# Editing a minibinder against a lipocalin-like domain-containing protein

The target is a lipocalin-like domain-containing protein from Bdellovibrionales.

Target sequence: MQFMFKTILTSAVIFFSATAAFATELTPGNIVGRYNVTAKAGFQKVYVKFRVVNTREFEIQRTYPDGHSDEECNGTYNLTNSFYLNEYAILAANKTFKGIFTCPSDRNKKIDFNIDFGDTTVEDLVKGTTVTVTTSMAPIKLSAYVKKQ

Starting binder sequence: GSEEADEREFEALLRRVREIVRANPRVLRAYREFVRAGMDEEAKARFLEEFERVVTDPLGRRALRALRIILNAPPGADYNETKRRVLAEVRAA

All structures here are computed predictions, and every outcome is judged from the modelled interface rather than measured.

## Candidate 1: Phe10Ser

Phe10, in the binder's first helix, has no stable contact with the target. With serine in its place, the candidate ranks worse, and the starting design remains the running best. No reliable bound arrangement emerges. The aromatic ring may support the binder's own fold in a way that a small polar side chain cannot.

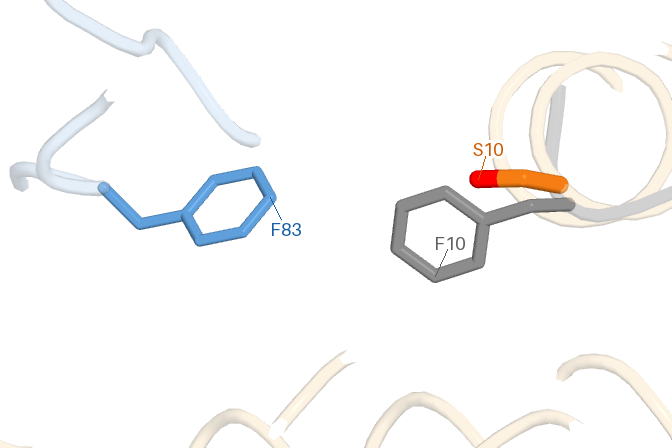
Phe10Ser overlaid on the earlier design's pose, with the old side chain gray, the new one orange and target Phe83 blue. The close-ups each come from a single predicted structure, whose polar contacts are dashed; the discussion ignores those that don't recur across predictions.

## Candidate 2: Phe51Met and Lys83Met

Methionine replaces binder Phe51 in helix 3 and Lys83 in helix 5, neither of which consistently touches the target. Computed binding goes up sharply, and both edits enter the running best.

The methionines make no lasting contact either, but hydrogen bonds appear elsewhere: from binder Glu3 to target Thr55, and from binder Glu7 to target Thr27 and the Gly29 backbone. Altered packing within the binder may seat helix 1 better, though neither edit can be credited alone.

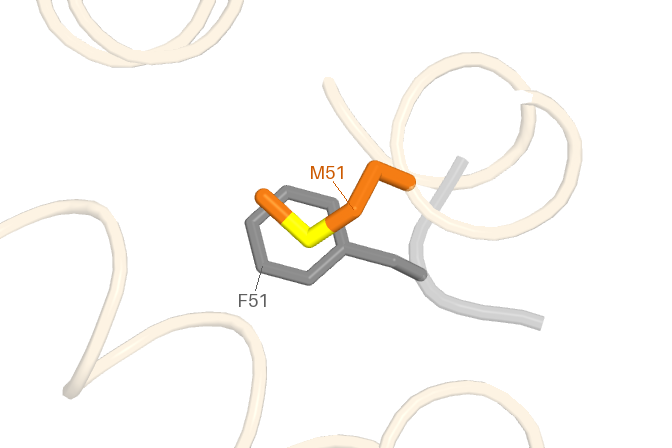
Phe51Met, with no target residue near enough to draw.

## Candidate 3: Val21Leu and Phe34Trp

Both edits enlarge hydrophobic binder residues: Val21 in helix 1 rests against target Ile90, and Phe34 in helix 2 against target Leu85. The result is a large predicted loss, so neither is kept. The binder can no longer be placed with confidence. Perhaps one or both sites lack room for extra bulk.

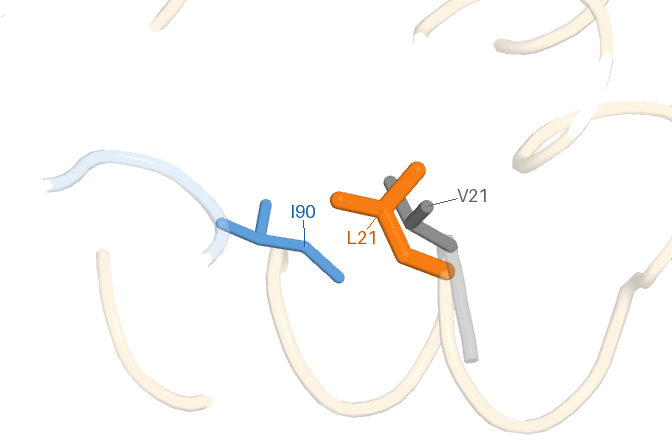
Val21Leu beside target Ile90, overlaid on the earlier design's pose.

## Candidate 4: Tyr79Leu

Binder Tyr79, in helix 5, lies against target Thr27, Pro28 and Leu79, and shares a backbone hydrogen bond with that leucine. Predicted binding is far weaker after the edit, which is dropped. The model finds no convincing complex. Since leucine can make the same backbone bond, the likelier loss is the tyrosine side chain, whose flat ring suits packing against proline.

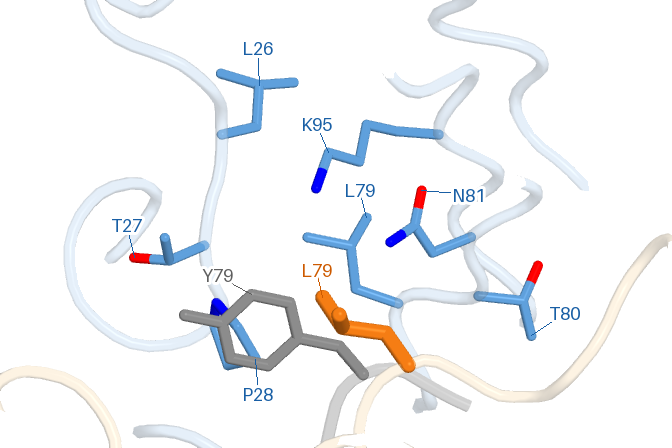
Tyr79Leu among target residues including Thr27, Pro28, Leu79 and Asn81.

## Candidate 5: Glu3Trp and Tyr79Ser

In helix 1, binder Glu3 forms a hydrogen bond with target Thr55 and a salt bridge with target Arg56, while binder Tyr79 meets target Thr27, Pro28 and Leu79. This candidate ranks far worse than the running best and is set aside, its placement uncertain. Losing the tyrosine ring could be enough, as Tyr79Leu suggests, so the cost of removing Glu3's charge is unknown.

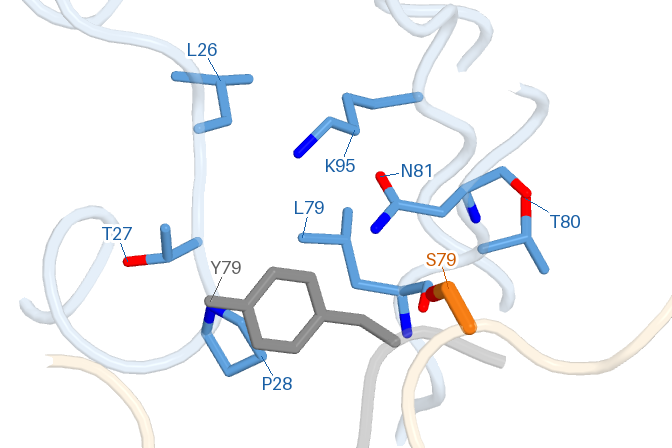
Tyr79Ser on the earlier design's pose, with target neighbours including Thr27, Pro28 and Leu79.

## Candidate 6: Glu11Tyr and Asp78Thr

Two acidic binder residues become neutral: Glu11 in helix 1, which touches target Thr27, and Asp78 in the strand, which touches target Asn78. The modelled interface deteriorates badly, and the pair is discarded. There is no dependable structure from which to read new contacts. Either original side chain may matter for its shape or charge.

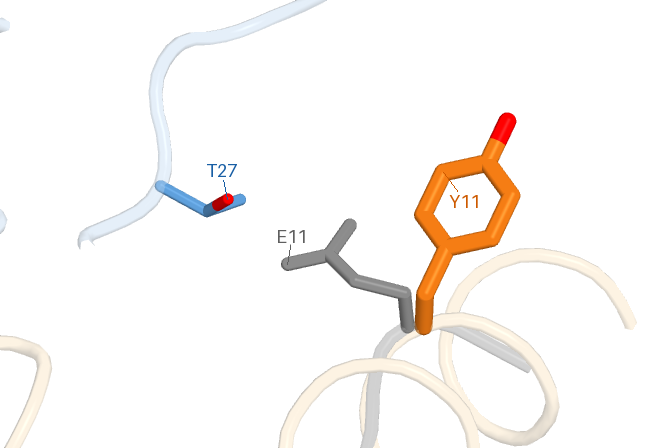
Glu11Tyr near target Thr27, superimposed on the earlier design's pose.

## Candidate 7: Val35Glu and Ile70Val

Binder Val35, in helix 2, nestles against target Leu85, Asn86 and Glu87; binder Ile70, in helix 4, meets target Phe83. Computed binding goes down steeply, leaving the running best unchanged. No clear binding mode remains. The new glutamate may be repelled by target Glu87, and the shorter valine may cover Phe83 less well, but these effects cannot be separated.

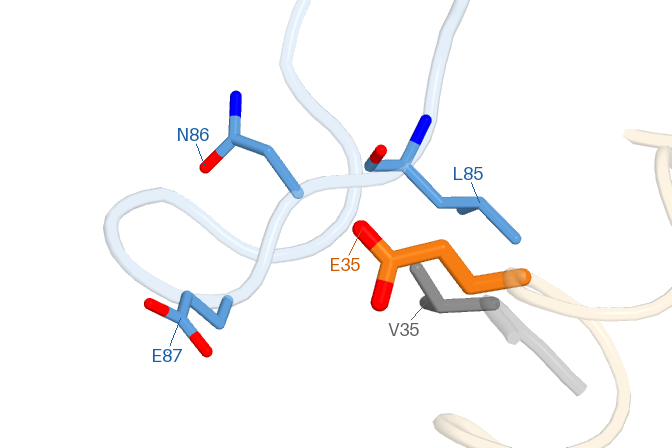
Val35Glu with target Leu85, Asn86 and Glu87.

## Candidate 8: Arg65Glu and Asn72Asp

These edits make the binder's fourth helix more negative, at positions with no persistent target contact. The modelled interface improves, and this candidate becomes the running best.

Neither new residue engages the target steadily. Elsewhere, binder Glu7 stops resting on target Pro28, and binder Arg84 is no longer close to target Arg56. Less repulsion between those arginines could help, as could the shift in overall charge, but the share of each edit is unresolved.

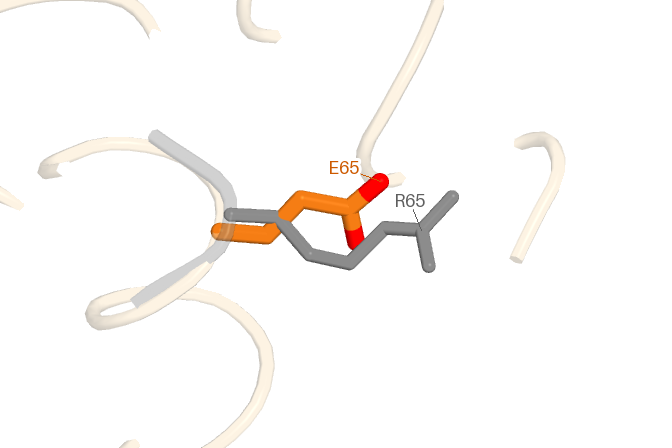
Arg65Glu, with no target residue within drawing range.

## Candidate 9: Glu11Gly

This edit removes the helix 1 side chain that leans on target Thr27. A large predicted loss follows, so binder Glu11 stays. The variant has no trustworthy position on the target. The glutamate's contact probably matters, which would also fit the candidate containing Glu11Tyr, and glycine may additionally loosen the helix.

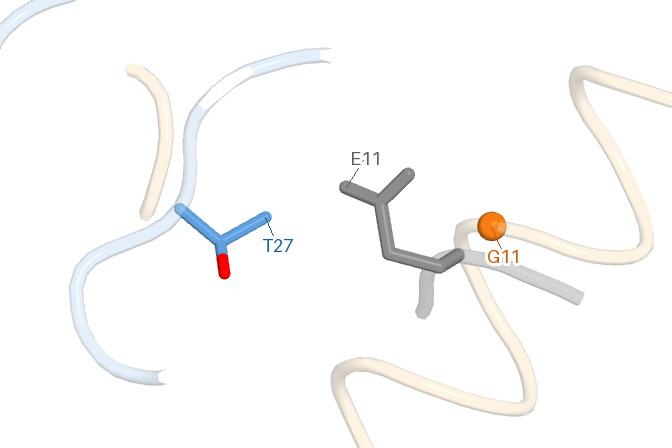
Glu11Gly next to target Thr27.

## Candidate 10: Glu7Phe and Arg18Gln

Both positions lie in helix 1. Binder Glu7 rests on target Thr27 and hydrogen-bonds to it and to the Gly29 backbone. Binder Arg18 forms a salt bridge with target Glu25, lies along Ile90, and hydrogen-bonds to the backbones of Ile90 and Leu91.

Predicted binding is much weaker, and both edits are left behind. The complex is too uncertain to inspect. Phenylalanine's side chain cannot make Glu7's hydrogen bonds and glutamine lacks arginine's charge, so either edit could be responsible.

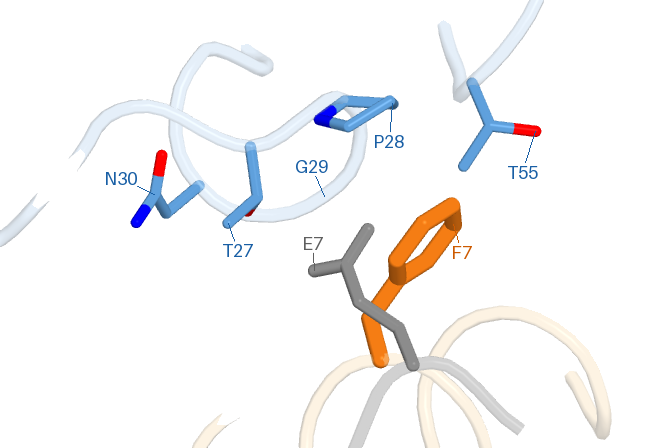
Glu7Phe with target Thr27, Pro28, Gly29, Asn30 and Thr55.

## Candidate 11: Glu7Ile

Here the only residue changed is binder Glu7, the hydrogen-bond partner of target Thr27 and Gly29. The candidate ranks far worse and is not carried forward.

Isoleucine sits against target Thr27 and Pro28, but the hydrogen bonds are gone. Binder Glu3 gains packing with target Thr55, while the binder's Gly76 backbone loses its bond to target Ser82. Like charges also draw together: binder Glu11 with target Glu25, and binder Arg84 with target Arg56. Hydrophobic contact seems a poor substitute for polar bonds that may keep the binder aligned.

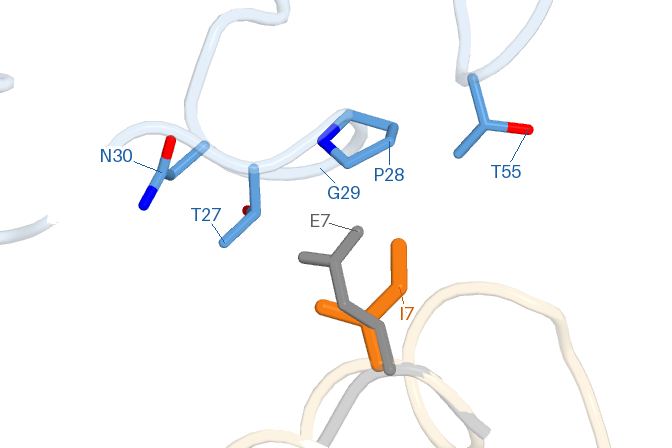
Glu7Ile amid target residues including Thr27, Pro28 and Gly29.

## Candidate 12: Leu67Ile

Binder Leu67, in helix 4, only grazes target Leu91. Swapping it for its isomer sends computed binding far down, and leucine is retained. The prediction settles on no firm arrangement. So faint a contact does not explain the result; leucine's exact shape may matter for packing inside the binder.

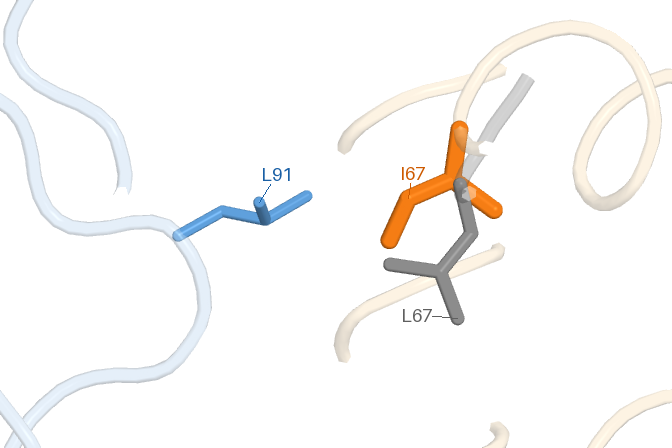
Leu67Ile beside target Leu91.

## Candidate 13: Glu11Lys and Leu67Lys

Lysine replaces both binder Glu11, which contacts target Thr27, and binder Leu67, which brushes target Leu91. The modelled interface deteriorates severely, so the running best stands. New contacts cannot be assigned reliably. Both positions have already proved sensitive alone, and losing either the glutamate's contact or the leucine's fit could account for this.

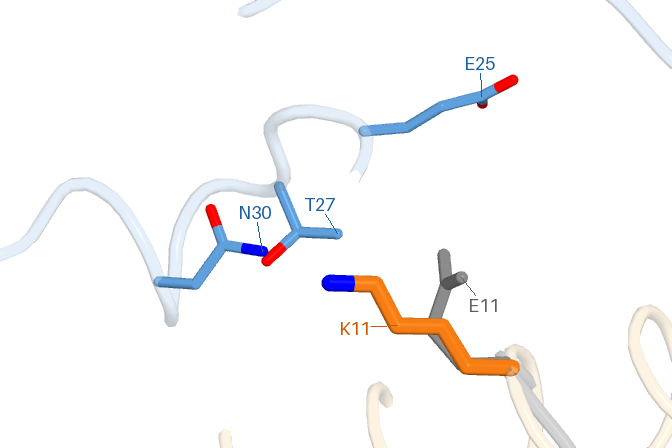
Glu11Lys laid over the earlier design's pose, with target Glu25, Thr27 and Asn30.

## Candidate 14: Tyr31Lys and Asp78Thr

Binder Tyr31, in helix 2, spreads across target Asn86, Glu87 and Ile90 and hydrogen-bonds to the Asn86 backbone. Binder Asp78 touches target Asn78. Together the edits bring a heavy predicted loss and are rejected. No well-defined complex results. Lysine might pair with target Glu87 but probably cannot replace the ring's broad packing. Asp78Thr, present in candidate 6 too, could also be the cause.

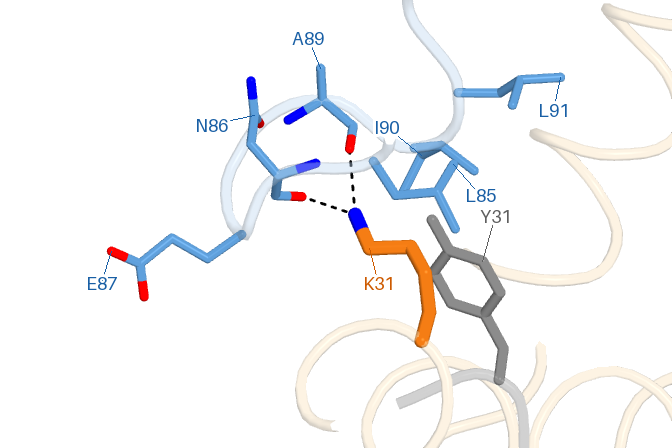
Tyr31Lys facing target residues including Asn86, Glu87 and Ile90.

## Candidate 15: Met39Gly

Met39 sits in a binder loop and presses against target Leu85. With glycine there, predicted binding is stronger, and the edit joins the running best. Gly39 makes only a glancing contact with Leu85, so added packing does not explain the gain. Glycine may let the loop turn more comfortably, or relieve crowding.

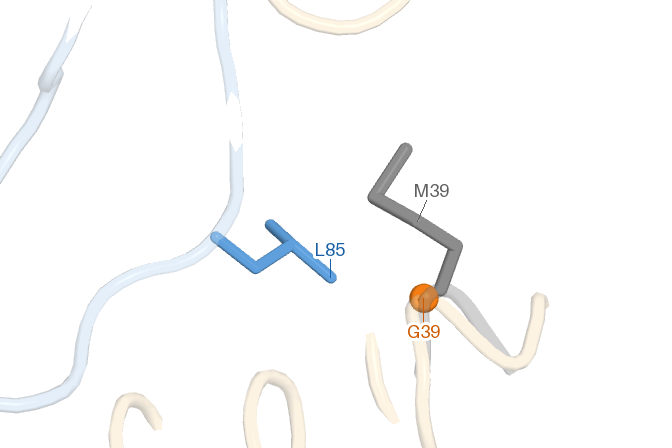
Met39Gly near target Leu85.

## The resulting design

Candidate 15 is the best overall and ranks far better than the start. It carries Met39Gly, Phe51Met, Arg65Glu, Asn72Asp and Lys83Met.

Final binder sequence: GSEEADEREFEALLRRVREIVRANPRVLRAYREFVRAGGDEEAKARFLEEMERVVTDPLGRRALEALRIILDAPPGADYNETMRRVLAEVRAA

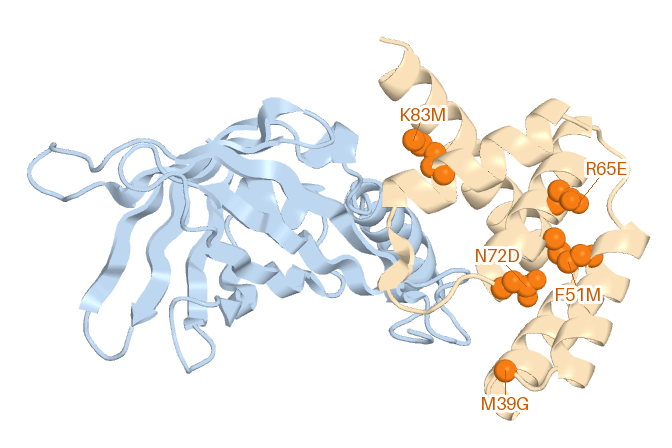
The whole final complex, with the target pale blue, the binder pale orange and side chains that differ from the start as orange spheres.

## What this target wants from a binder

The predictions favor close hydrophobic packing around the target's stretch from Phe83 to Leu91. Binder Leu14 and Val17 cover target Leu91, binder Val21 and Tyr31 cover Ile90, binder Phe34 and Val35 cover Leu85, and binder Ile70 covers Phe83. Salt bridges complement this packing, from binder Arg18 to target Glu25 and from binder Arg36 to target Glu87.

Around target Thr27, Pro28 and Gly29, they favor glutamates at binder positions 7 and 11 and tyrosine at 79, each supported by a single edit. The backbone of binder Gly76 and Ala77 adds hydrogen bonds to target Asn81.

The models argue against making binder Glu7 hydrophobic, stripping Glu11, removing the Tyr79 ring or reshaping Leu67. Extra bulk at binder positions 21 and 34, and charge at 31 or 35, also look risky, though that evidence comes from paired edits.

The predicted gains lie outside the main contacts: glycine at binder position 39, methionines at 51 and 83 together, and acidic residues at 65 and 72 together. Binder Arg84 is again near target Arg56 in the final model, so separating them appears not to be essential. Overall, the predictions favor preserving the central contacts while adjusting the scaffold around them.